The target was a bacterial DUF5678 domain-containing protein, with this sequence: MKSVRMAKDPNHACFTKHLQKLVKTHGGKWVVIAGGSLIGVASEGELKKLTALARKRHPKDIPLIAPIPRKEDVECIL

The starting antibody Fv, numbered sequentially along each chain, was: VH: DVQLKQSGSSLVQPSQSLSVTCTVSGFSLTEYFVHWVRQSPGKGLEWLGVILSDGFTDYNAAFISRLSITKDNSKSQVFFKMNSLQARDTAIYYCARADFDDDDTEIFDYWGQGTSVTVSS VL: DIQVTQTPSSLSASLGGKVTITCKTSQDIYNKVAWYQHKPGKGPRLLIHYTSNLQPGIPSRFSGSGSGRDYSFSISNLEPEDIATYYCLQDYSYETFGGGTKLEIK

The two are predicted to dock like this:
Amino acid sequence: MKSVRMAKDPNHACFTKHLQKLVKTHGGKWVVIAGGSLIGVASEGELKKLTALARKRHPKDIPLIAPIPRKEDVECIL
Amino acid sequence: DVQLKQSGSSLVQPSQSLSVTCTVSGFSLTEYFVHWVRQSPGKGLEWLGVILSDGFTDYNAAFISRLSITKDNSKSQVFFKMNSLQARDTAIYYCARADFDDDDTEIFDYWGQGTSVTVSS
Amino acid sequence: DIQVTQTPSSLSASLGGKVTITCKTSQDIYNKVAWYQHKPGKGPRLLIHYTSNLQPGIPSRFSGSGSGRDYSFSISNLEPEDIATYYCLQDYSYETFGGGTKLEIK
Repeated sequence: MKSVRMAKDPNHACFTKHLQKLVKTHGGKWVVIAGGSLIGVASEGELKKLTALARKRHPKDIPLIAPIPRKEDVECIL
Repeated sequence: DVQLKQSGSSLVQPSQSLSVTCTVSGFSLTEYFVHWVRQSPGKGLEWLGVILSDGFTDYNAAFISRLSITKDNSKSQVFFKMNSLQARDTAIYYCARADFDDDDTEIFDYWGQGTSVTVSS
Repeated sequence: DIQVTQTPSSLSASLGGKVTITCKTSQDIYNKVAWYQHKPGKGPRLLIHYTSNLQPGIPSRFSGSGSGRDYSFSISNLEPEDIATYYCLQDYSYETFGGGTKLEIK
């Protein structure tokens, strides 16, 4: 049975769902997630603006703000 | 000097698409958000959507099914496309730069000159 | 969705006089209101943000006040250049403009 699995934190579930793609395309940047949705990606210098927008889009939520690992930092060197 | 310059006026047949180009100067599209707003005779100003510094978009729910905002950072251009126009879509369409004040309030500090769009009835 | 009711829809006033425009919102917006001036042939011009903060270069005869769901905008010492349509914008949750107030000077 595919159960309806409720993540305790929808923002963390969104991050986990998109992590592999984010590492591929936006490694070294920051992701902002609010309301269970990916709001955007920013360099550290632009992160404050993106966070302010996320709060405006979801005023009653606490945004998840996380660094996106670079591909080389995630993949082991053989 | 911050400037936003829009492509010129359009006469559009019903069910056709509108395309507007907003060419910016004096700032980088990688550092600022660009919003689209229209002014219609019946509704005044109405927010349509935004494209973020990173290229992510968000749209007014009433328009999301027929609106697409894209950009080319190297050409300093933002592209607005809206499909399936009807007479109620007759309006002046604006692009605007967003900034944030110290209270994290988003303000639209510079606007394009507007693109007048008439949809024949 | 936050609904914004702007009143009045039109005003006529004398030079040197004072006018007041009101915006009411369907929920608390925590002072996240801005006021824009719009003249034909130009993009809107931001006058006031965060209820009462004047933009640089805007004369102090423009003012804003309010809290909660009730916000006001006033122009004193009216001048001919003030002929325009004025809009409030709530900026707490997405963006919702008021219906606008067309100001004429008689």

All the structures and binding outcomes here were computed, and none was measured.

The first mutant was VL Ser93→Tyr, and the predicted verdict was that it stabilized binding. In CDR-L3, the serine had rested against target Pro59. Tyrosine kept that contact and also reached Arg57, on the neighbouring target helix. An aromatic ring offers a broad face to both proline and arginine, which probably accounted for the gain. This mutant became the baseline, the design to build on and compare against.

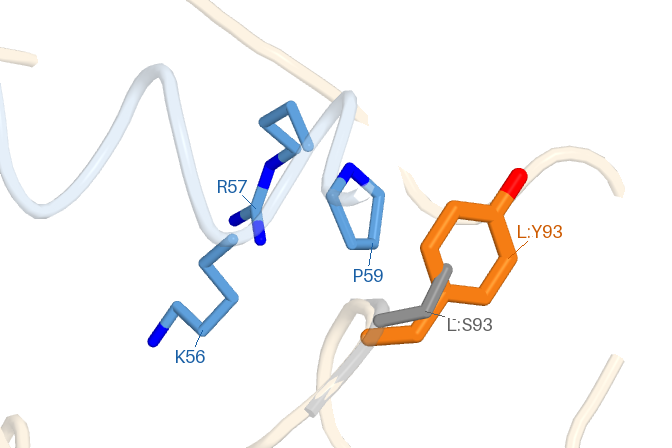
VL Ser93→Tyr beside target Lys56, Arg57 and Pro59, with the old side chain gray, the new one orange and the target's residues blue. These views use one predicted model apiece and draw its polar contacts as dashes; the text counts only contacts that most of the models share.

Binding was next evaluated for VH Asp58→Glu/VL Tyr93→Leu, which hurt it badly in the prediction. VH Asp58, in CDR-H2, had formed a salt bridge with target Arg57, the same residue that VL Tyr93 lay against. The mutant could not be placed reliably on the target. Lengthening the acid and removing the ring may both have disturbed the arginine's surroundings, but their effects could not be separated.

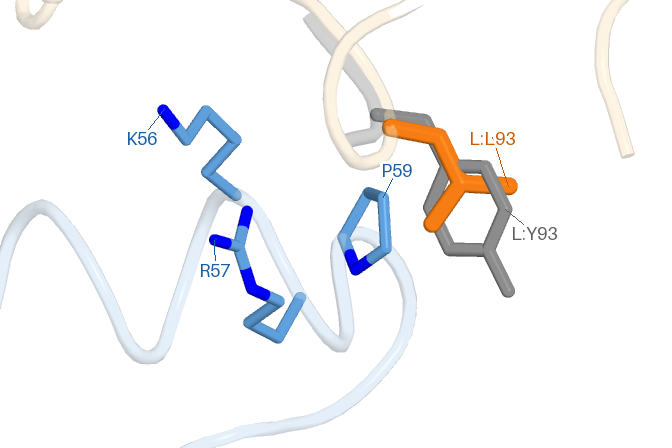
VL Tyr93→Leu with target Lys56, Arg57 and Pro59.

Against the target, VH Thr105→Val made for an essentially unchanged binder in the model. Neither side chain at this CDR-H3 position touched the target consistently. Next door, VH Asp104 left target Ala52 and formed a salt bridge with target Lys48, with no evident net benefit. The baseline kept its threonine.

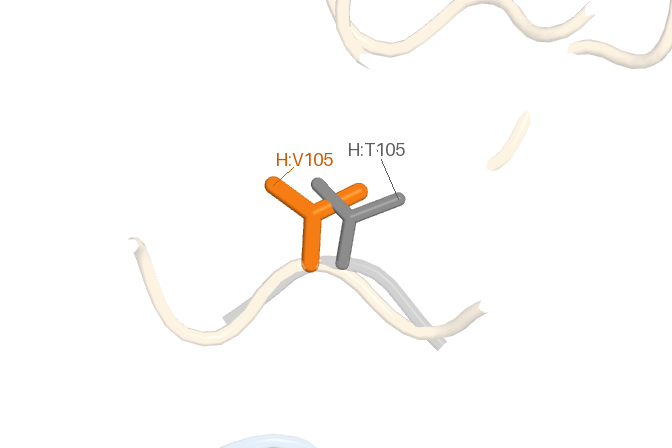
VH Thr105→Val, with no target residue near enough to be drawn.

The VL Tyr93→His mutant was predicted to be about as good a binder as the baseline. Histidine lay against target Arg57 and Pro59, as tyrosine had, and added a hydrogen bond to the Arg57 backbone. That suggested a flat ring mattered more here than the particular ring chosen. With no clear gain, tyrosine stayed.

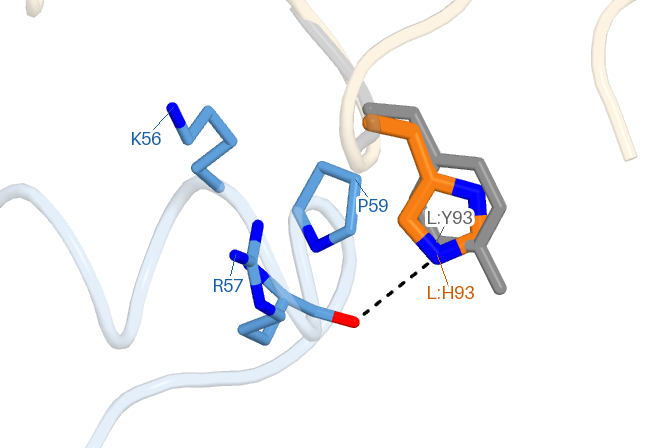
VL Tyr93→His with target Lys56, Arg57 and Pro59.

For VH Asp54→Glu, the computed verdict was strongly stabilizing for binding. In the baseline, this CDR-H2 aspartate had sat against Val41, on a target strand. Glutamate held that contact and also reached target Lys29, lying against it and forming a salt bridge. The charge was the same, so the likely explanation was reach: an extra methylene brought the carboxylate to its partner. This became the baseline.

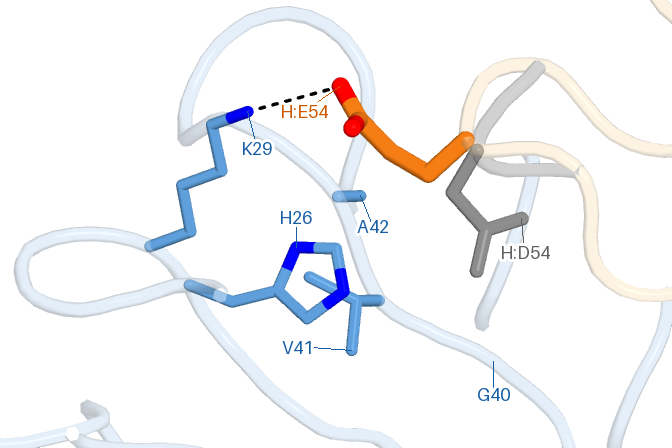
VH Asp54→Glu with target His26, Lys29, Gly40, Val41 and Ala42.

When VH Ser53→Tyr was evaluated, it neither helped nor hurt predicted binding appreciably. The CDR-H2 serine had only grazed target Glu46, whereas tyrosine settled against target Ala42, Glu46 and Leu50. VH Phe33 also picked up target Leu50, and VH Glu54 picked up target His26. Why all this extra contact brought no reward was unclear, and serine was retained.

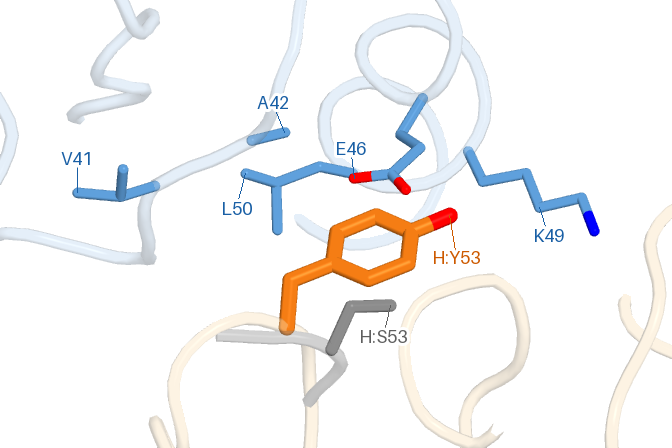
VH Ser53→Tyr with target Val41, Ala42, Glu46, Lys49 and Leu50.

VH Phe33→Met/VL Tyr94→Phe made for a much worse binder in the prediction. In CDR-H1, methionine still touched target Lys49 and Leu53, and in CDR-L3, phenylalanine still touched target Arg57. However, the hydrogen bond between the backbones of VL residue 94 and target Lys56 disappeared, as did a backbone hydrogen bond from VH Glu31 to target Lys49. VH Phe100 gained contact with target Leu53. The fit along the helix may have shifted, but neither mutation could be singled out, and both were dropped.

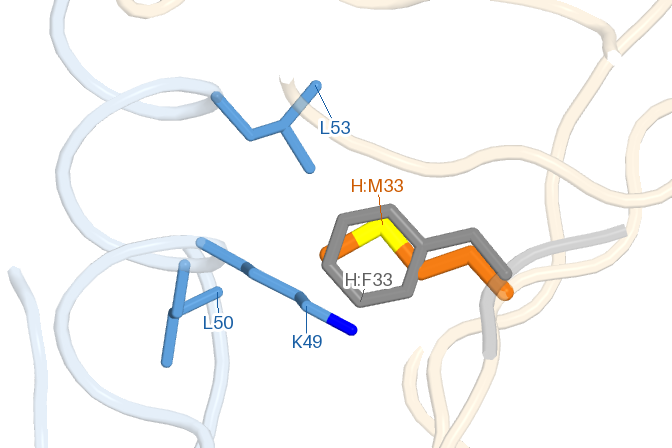
VH Phe33→Met with target Lys49, Leu50 and Leu53.

The VH Glu54→Leu mutant was expected to be a far worse binder than the baseline. Leucine could not form the salt bridge to target Lys29, and the antibody adopted a different pose, with this residue against target Leu19 and Gln20. Since aspartate had also done less well here, the position appeared to need both negative charge and length. Glutamate stayed.

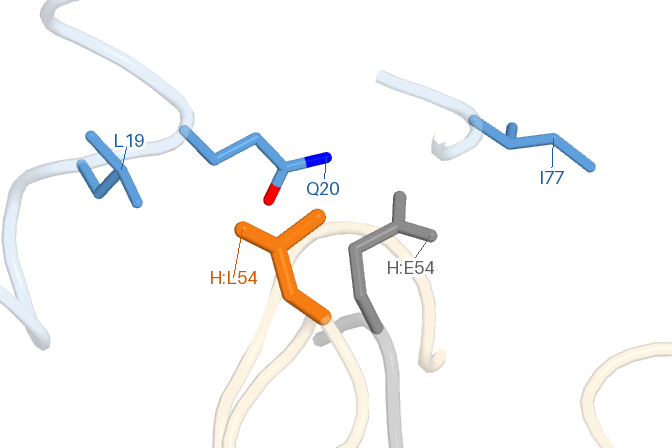
VH Glu54→Leu with target Leu19, Gln20 and Ile77, the old binder laid onto the new pose.

With VH Phe56→Gly/VL Tyr92→Asp, the modelled verdict was strongly destabilizing for binding. VH Phe56, in CDR-H2, had covered target Leu38, Gly40 and Val41, where the glycine leaves room for a ring to lie close to the strand. VL Tyr92, in CDR-L3, had touched target Pro59. With both rings gone, no dependable pose emerged. Uncovering the nonpolar strand surface was a plausible cause, though the aspartate might have contributed too. The baseline stood.

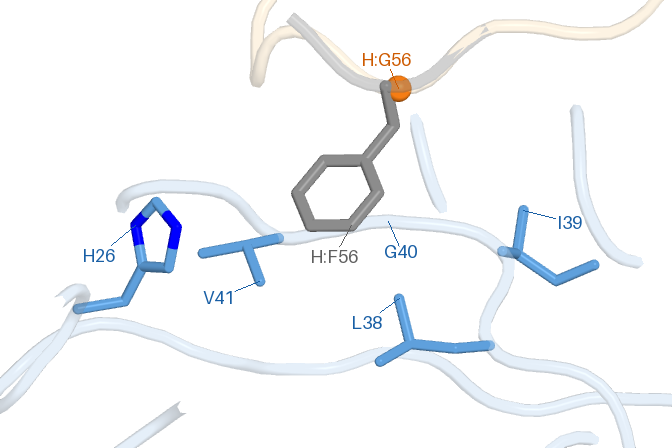
VH Phe56→Gly with target His26, Leu38, Ile39, Gly40 and Val41, the mutant laid onto the earlier design's pose.

Binding was evaluated for VL Tyr94→Glu, which was predicted to hurt it severely. An acid might seem a natural partner for target Lys56 and Arg57, yet glutamate hardly reached either, losing tyrosine's packing on the arginine and its backbone hydrogen bond with the lysine. The disturbance spread: VL Tyr93 left target Arg57, VH Phe33 left target Leu53, and VL Lys32 came close to the like-charged target Arg55. VH Asp104 moved from target Ala52 to Lys48, and VH Asp58 packed against target Arg57, but these did not compensate. Acids already surrounded this basic patch, so the tyrosine was probably more useful, and it was kept.

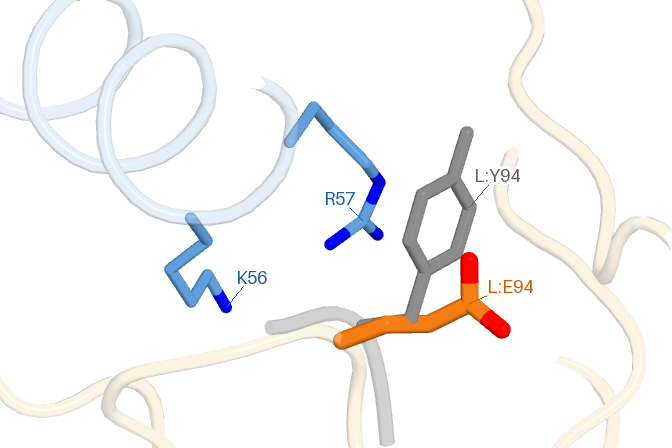
VL Tyr94→Glu with target Lys56 and Arg57.

VH Glu31→Gly/VH Phe56→Tyr made for a binder of about unchanged predicted strength. The CDR-H1 residue 31 bonded to target Lys49 through its own backbone, which glycine could do as well. Tyrosine at VH 56 covered target Leu38, Gly40 and Val41 just as phenylalanine had. Each mutation seemed to preserve the part that did the work, but neither was carried forward.

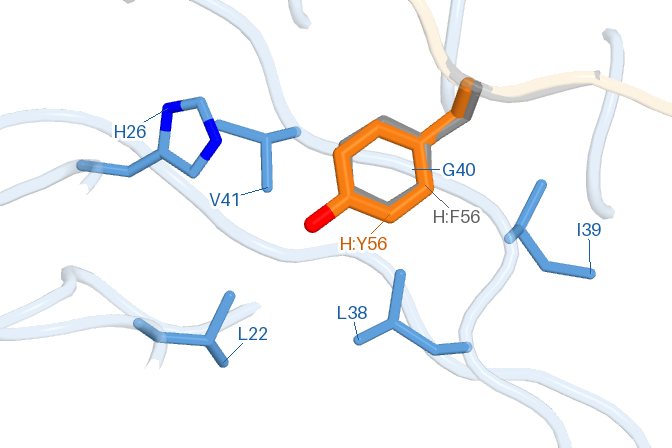
VH Phe56→Tyr with target Leu22, His26, Leu38, Ile39, Gly40 and Val41.

The VH Tyr32→Val/VL Tyr92→Ser mutant was computed to be a better binder than the baseline. In CDR-H1, the tyrosine had brushed target Lys49, and valine merely brushed target Glu46. In CDR-L3, serine gave up the contact with target Pro59 and only skimmed target Lys56. These contacts did not explain the gain, and neither mutation could claim it alone. Both entered the baseline, so a ring at VL 92 was evidently dispensable in this setting.

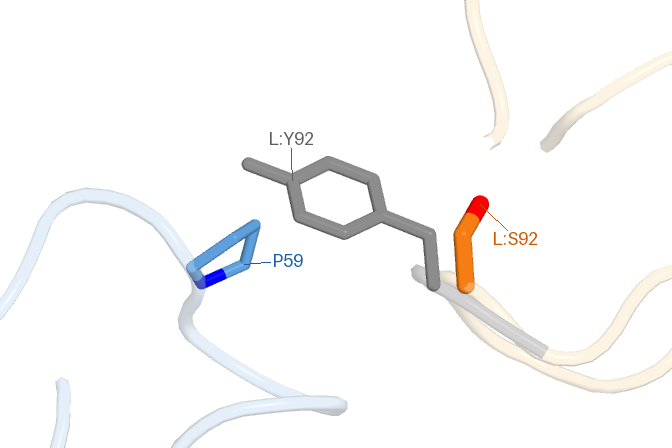
VL Tyr92→Ser with target Pro59.

For VH Glu106→Asp/VL Tyr93→Pro, the prediction was a large destabilization of binding. The shorter CDR-H3 acid kept its salt bridge with target Lys56. Proline touched target Arg57 and made a backbone hydrogen bond to it, but lost target Pro59. Removing the aromatic ring and constraining the loop could have been costly, although a less favorable salt bridge could not be excluded. Neither mutation was kept.

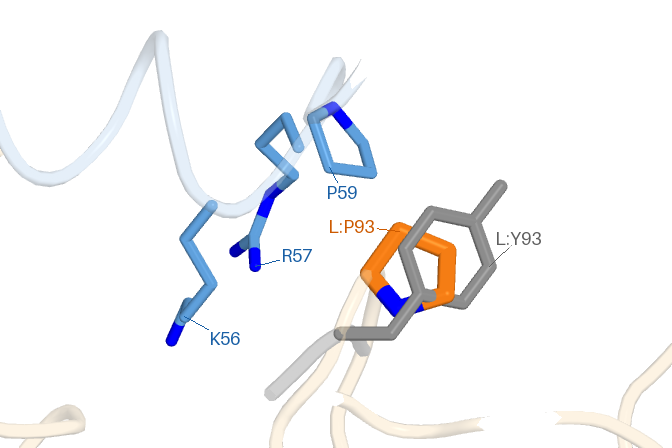
VL Tyr93→Pro with target Lys56, Arg57 and Pro59.

On evaluation, VL Tyr94→Asp greatly hurt modelled binding. Like glutamate before it, aspartate made only glancing contact with target Lys56 and Arg57, and the neighbouring VL Tyr93 again lost its hold on the arginine. The repeated pattern suggested that VL Tyr94 both packed against the arginine and helped position the loop. It remained in the baseline.

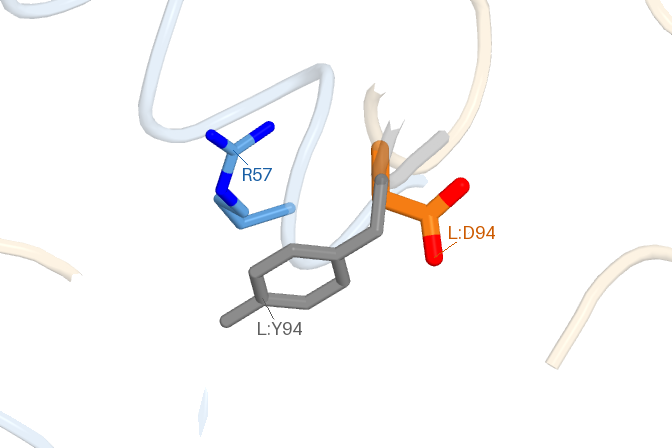
VL Tyr94→Asp with target Arg57.

Against the target, VL Asp91→Gly made for a worse predicted binder. This CDR-L3 aspartate had lain against target Lys56 and formed a salt bridge with it. Glycine scarcely touched the lysine, and VL Tyr93 slipped off target Arg57. The lost charge pair, perhaps along with a more flexible loop, was the likely cost, and aspartate stayed.

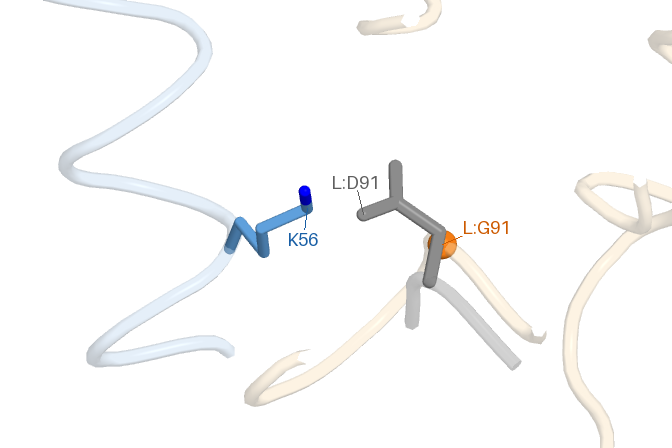
VL Asp91→Gly with target Lys56.

The VH Val32→Arg/VH Asp58→Gly mutant was predicted to bind far less well than the baseline. Valine had been only marginally in contact with target Glu46, while aspartate had supplied a salt bridge to target Arg57. The mutant found no convincing position on the target. Both mutations made the antibody more positive opposite a helix rich in lysine and arginine, so either could have been responsible. Both were discarded.

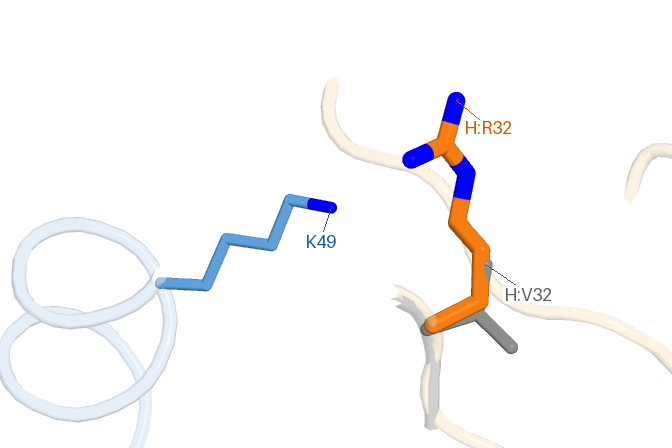
VH Val32→Arg with target Lys49, the mutant laid onto the earlier design's pose.

For VL Tyr93→Asn, the computed verdict was destabilizing for binding. Asparagine only brushed target Lys56 and Arg57 and no longer packed against Pro59. A new contact between VH Phe100 and target Leu53 did not make up the difference. Alongside the serine and histidine results, this supported a need for an aromatic ring, and tyrosine was retained.

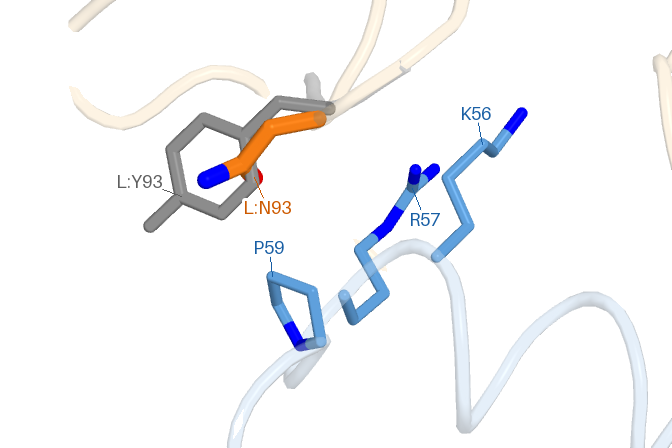
VL Tyr93→Asn with target Lys56, Arg57 and Pro59.

Binding was evaluated for VH Phe33→Glu, which hurt it greatly in the model. The phenylalanine had packed against target Lys49 and Leu53, and with glutamate there was no trustworthy pose. An acid could in principle pair with the lysine, but it would cover the leucine poorly and be costly to bury. The baseline kept phenylalanine.

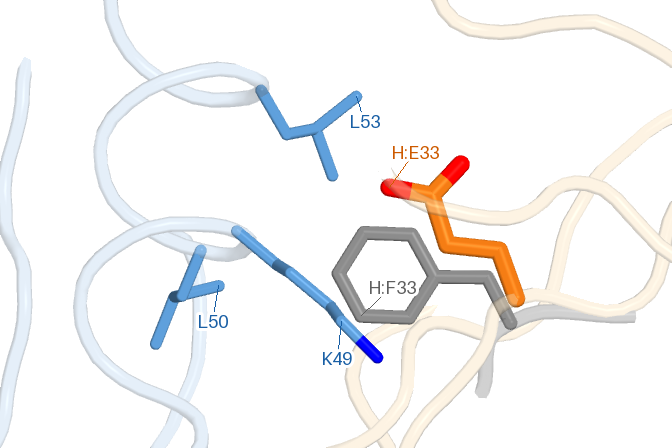
VH Phe33→Glu with target Lys49, Leu50 and Leu53.

The best design overall therefore carried VH Tyr32→Val/VH Asp54→Glu/VL Tyr92→Ser/VL Ser93→Tyr. It had a confidently modelled interface and was predicted to bind far better than the starting antibody.

Its sequence was: VH: DVQLKQSGSSLVQPSQSLSVTCTVSGFSLTEVFVHWVRQSPGKGLEWLGVILSEGFTDYNAAFISRLSITKDNSKSQVFFKMNSLQARDTAIYYCARADFDDDDTEIFDYWGQGTSVTVSS VL: DIQVTQTPSSLSASLGGKVTITCKTSQDIYNKVAWYQHKPGKGPRLLIHYTSNLQPGIPSRFSGSGSGRDYSFSISNLEPEDIATYYCLQDSYYETFGGGTKLEIK

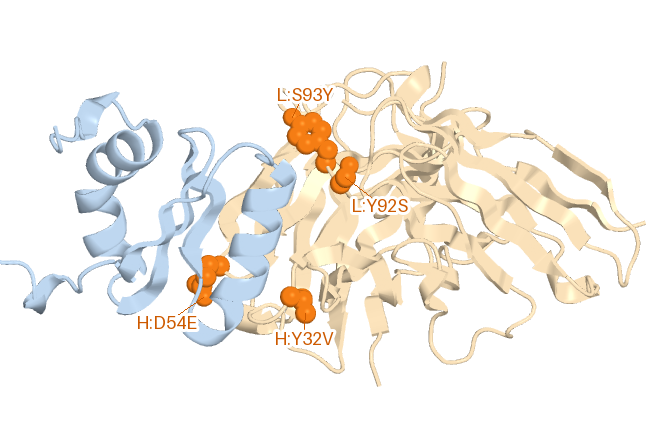
The whole final complex, with the target pale blue, the binder pale orange and the side chains that differ from the start as orange spheres.

Taken together, the predictions favored acids within reach of the target's basic residues, with aromatic rings covering the surfaces beside them. On the target's strands, that meant glutamate at VH 54 for Lys29, and a ring at VH 56 over Leu38, Gly40 and Val41. Along its helix, VH Phe33, Leu52 and Phe100 covered the stretch from target Lys49 to Leu53. Target Lys56 and Arg57 were met by VH Asp58, VH Glu106, VL Asp91 and VL Glu95, supported by tyrosine at VL 94 and by tyrosine or histidine at VL 93, which also reached target Pro59. The smaller side chains at VH 32 and VL 92 were favored as a pair.

The predictions argued against shortening or removing the acid at VH 54, removing the one at VL 91, or putting a small polar residue at VL 93. VH 58 and VH 106 were altered only in double mutants, but those results advised caution. The predictions also strongly disfavored trading the rings at VH 33 and VL 94 for acids, however positive the nearby target surface looked.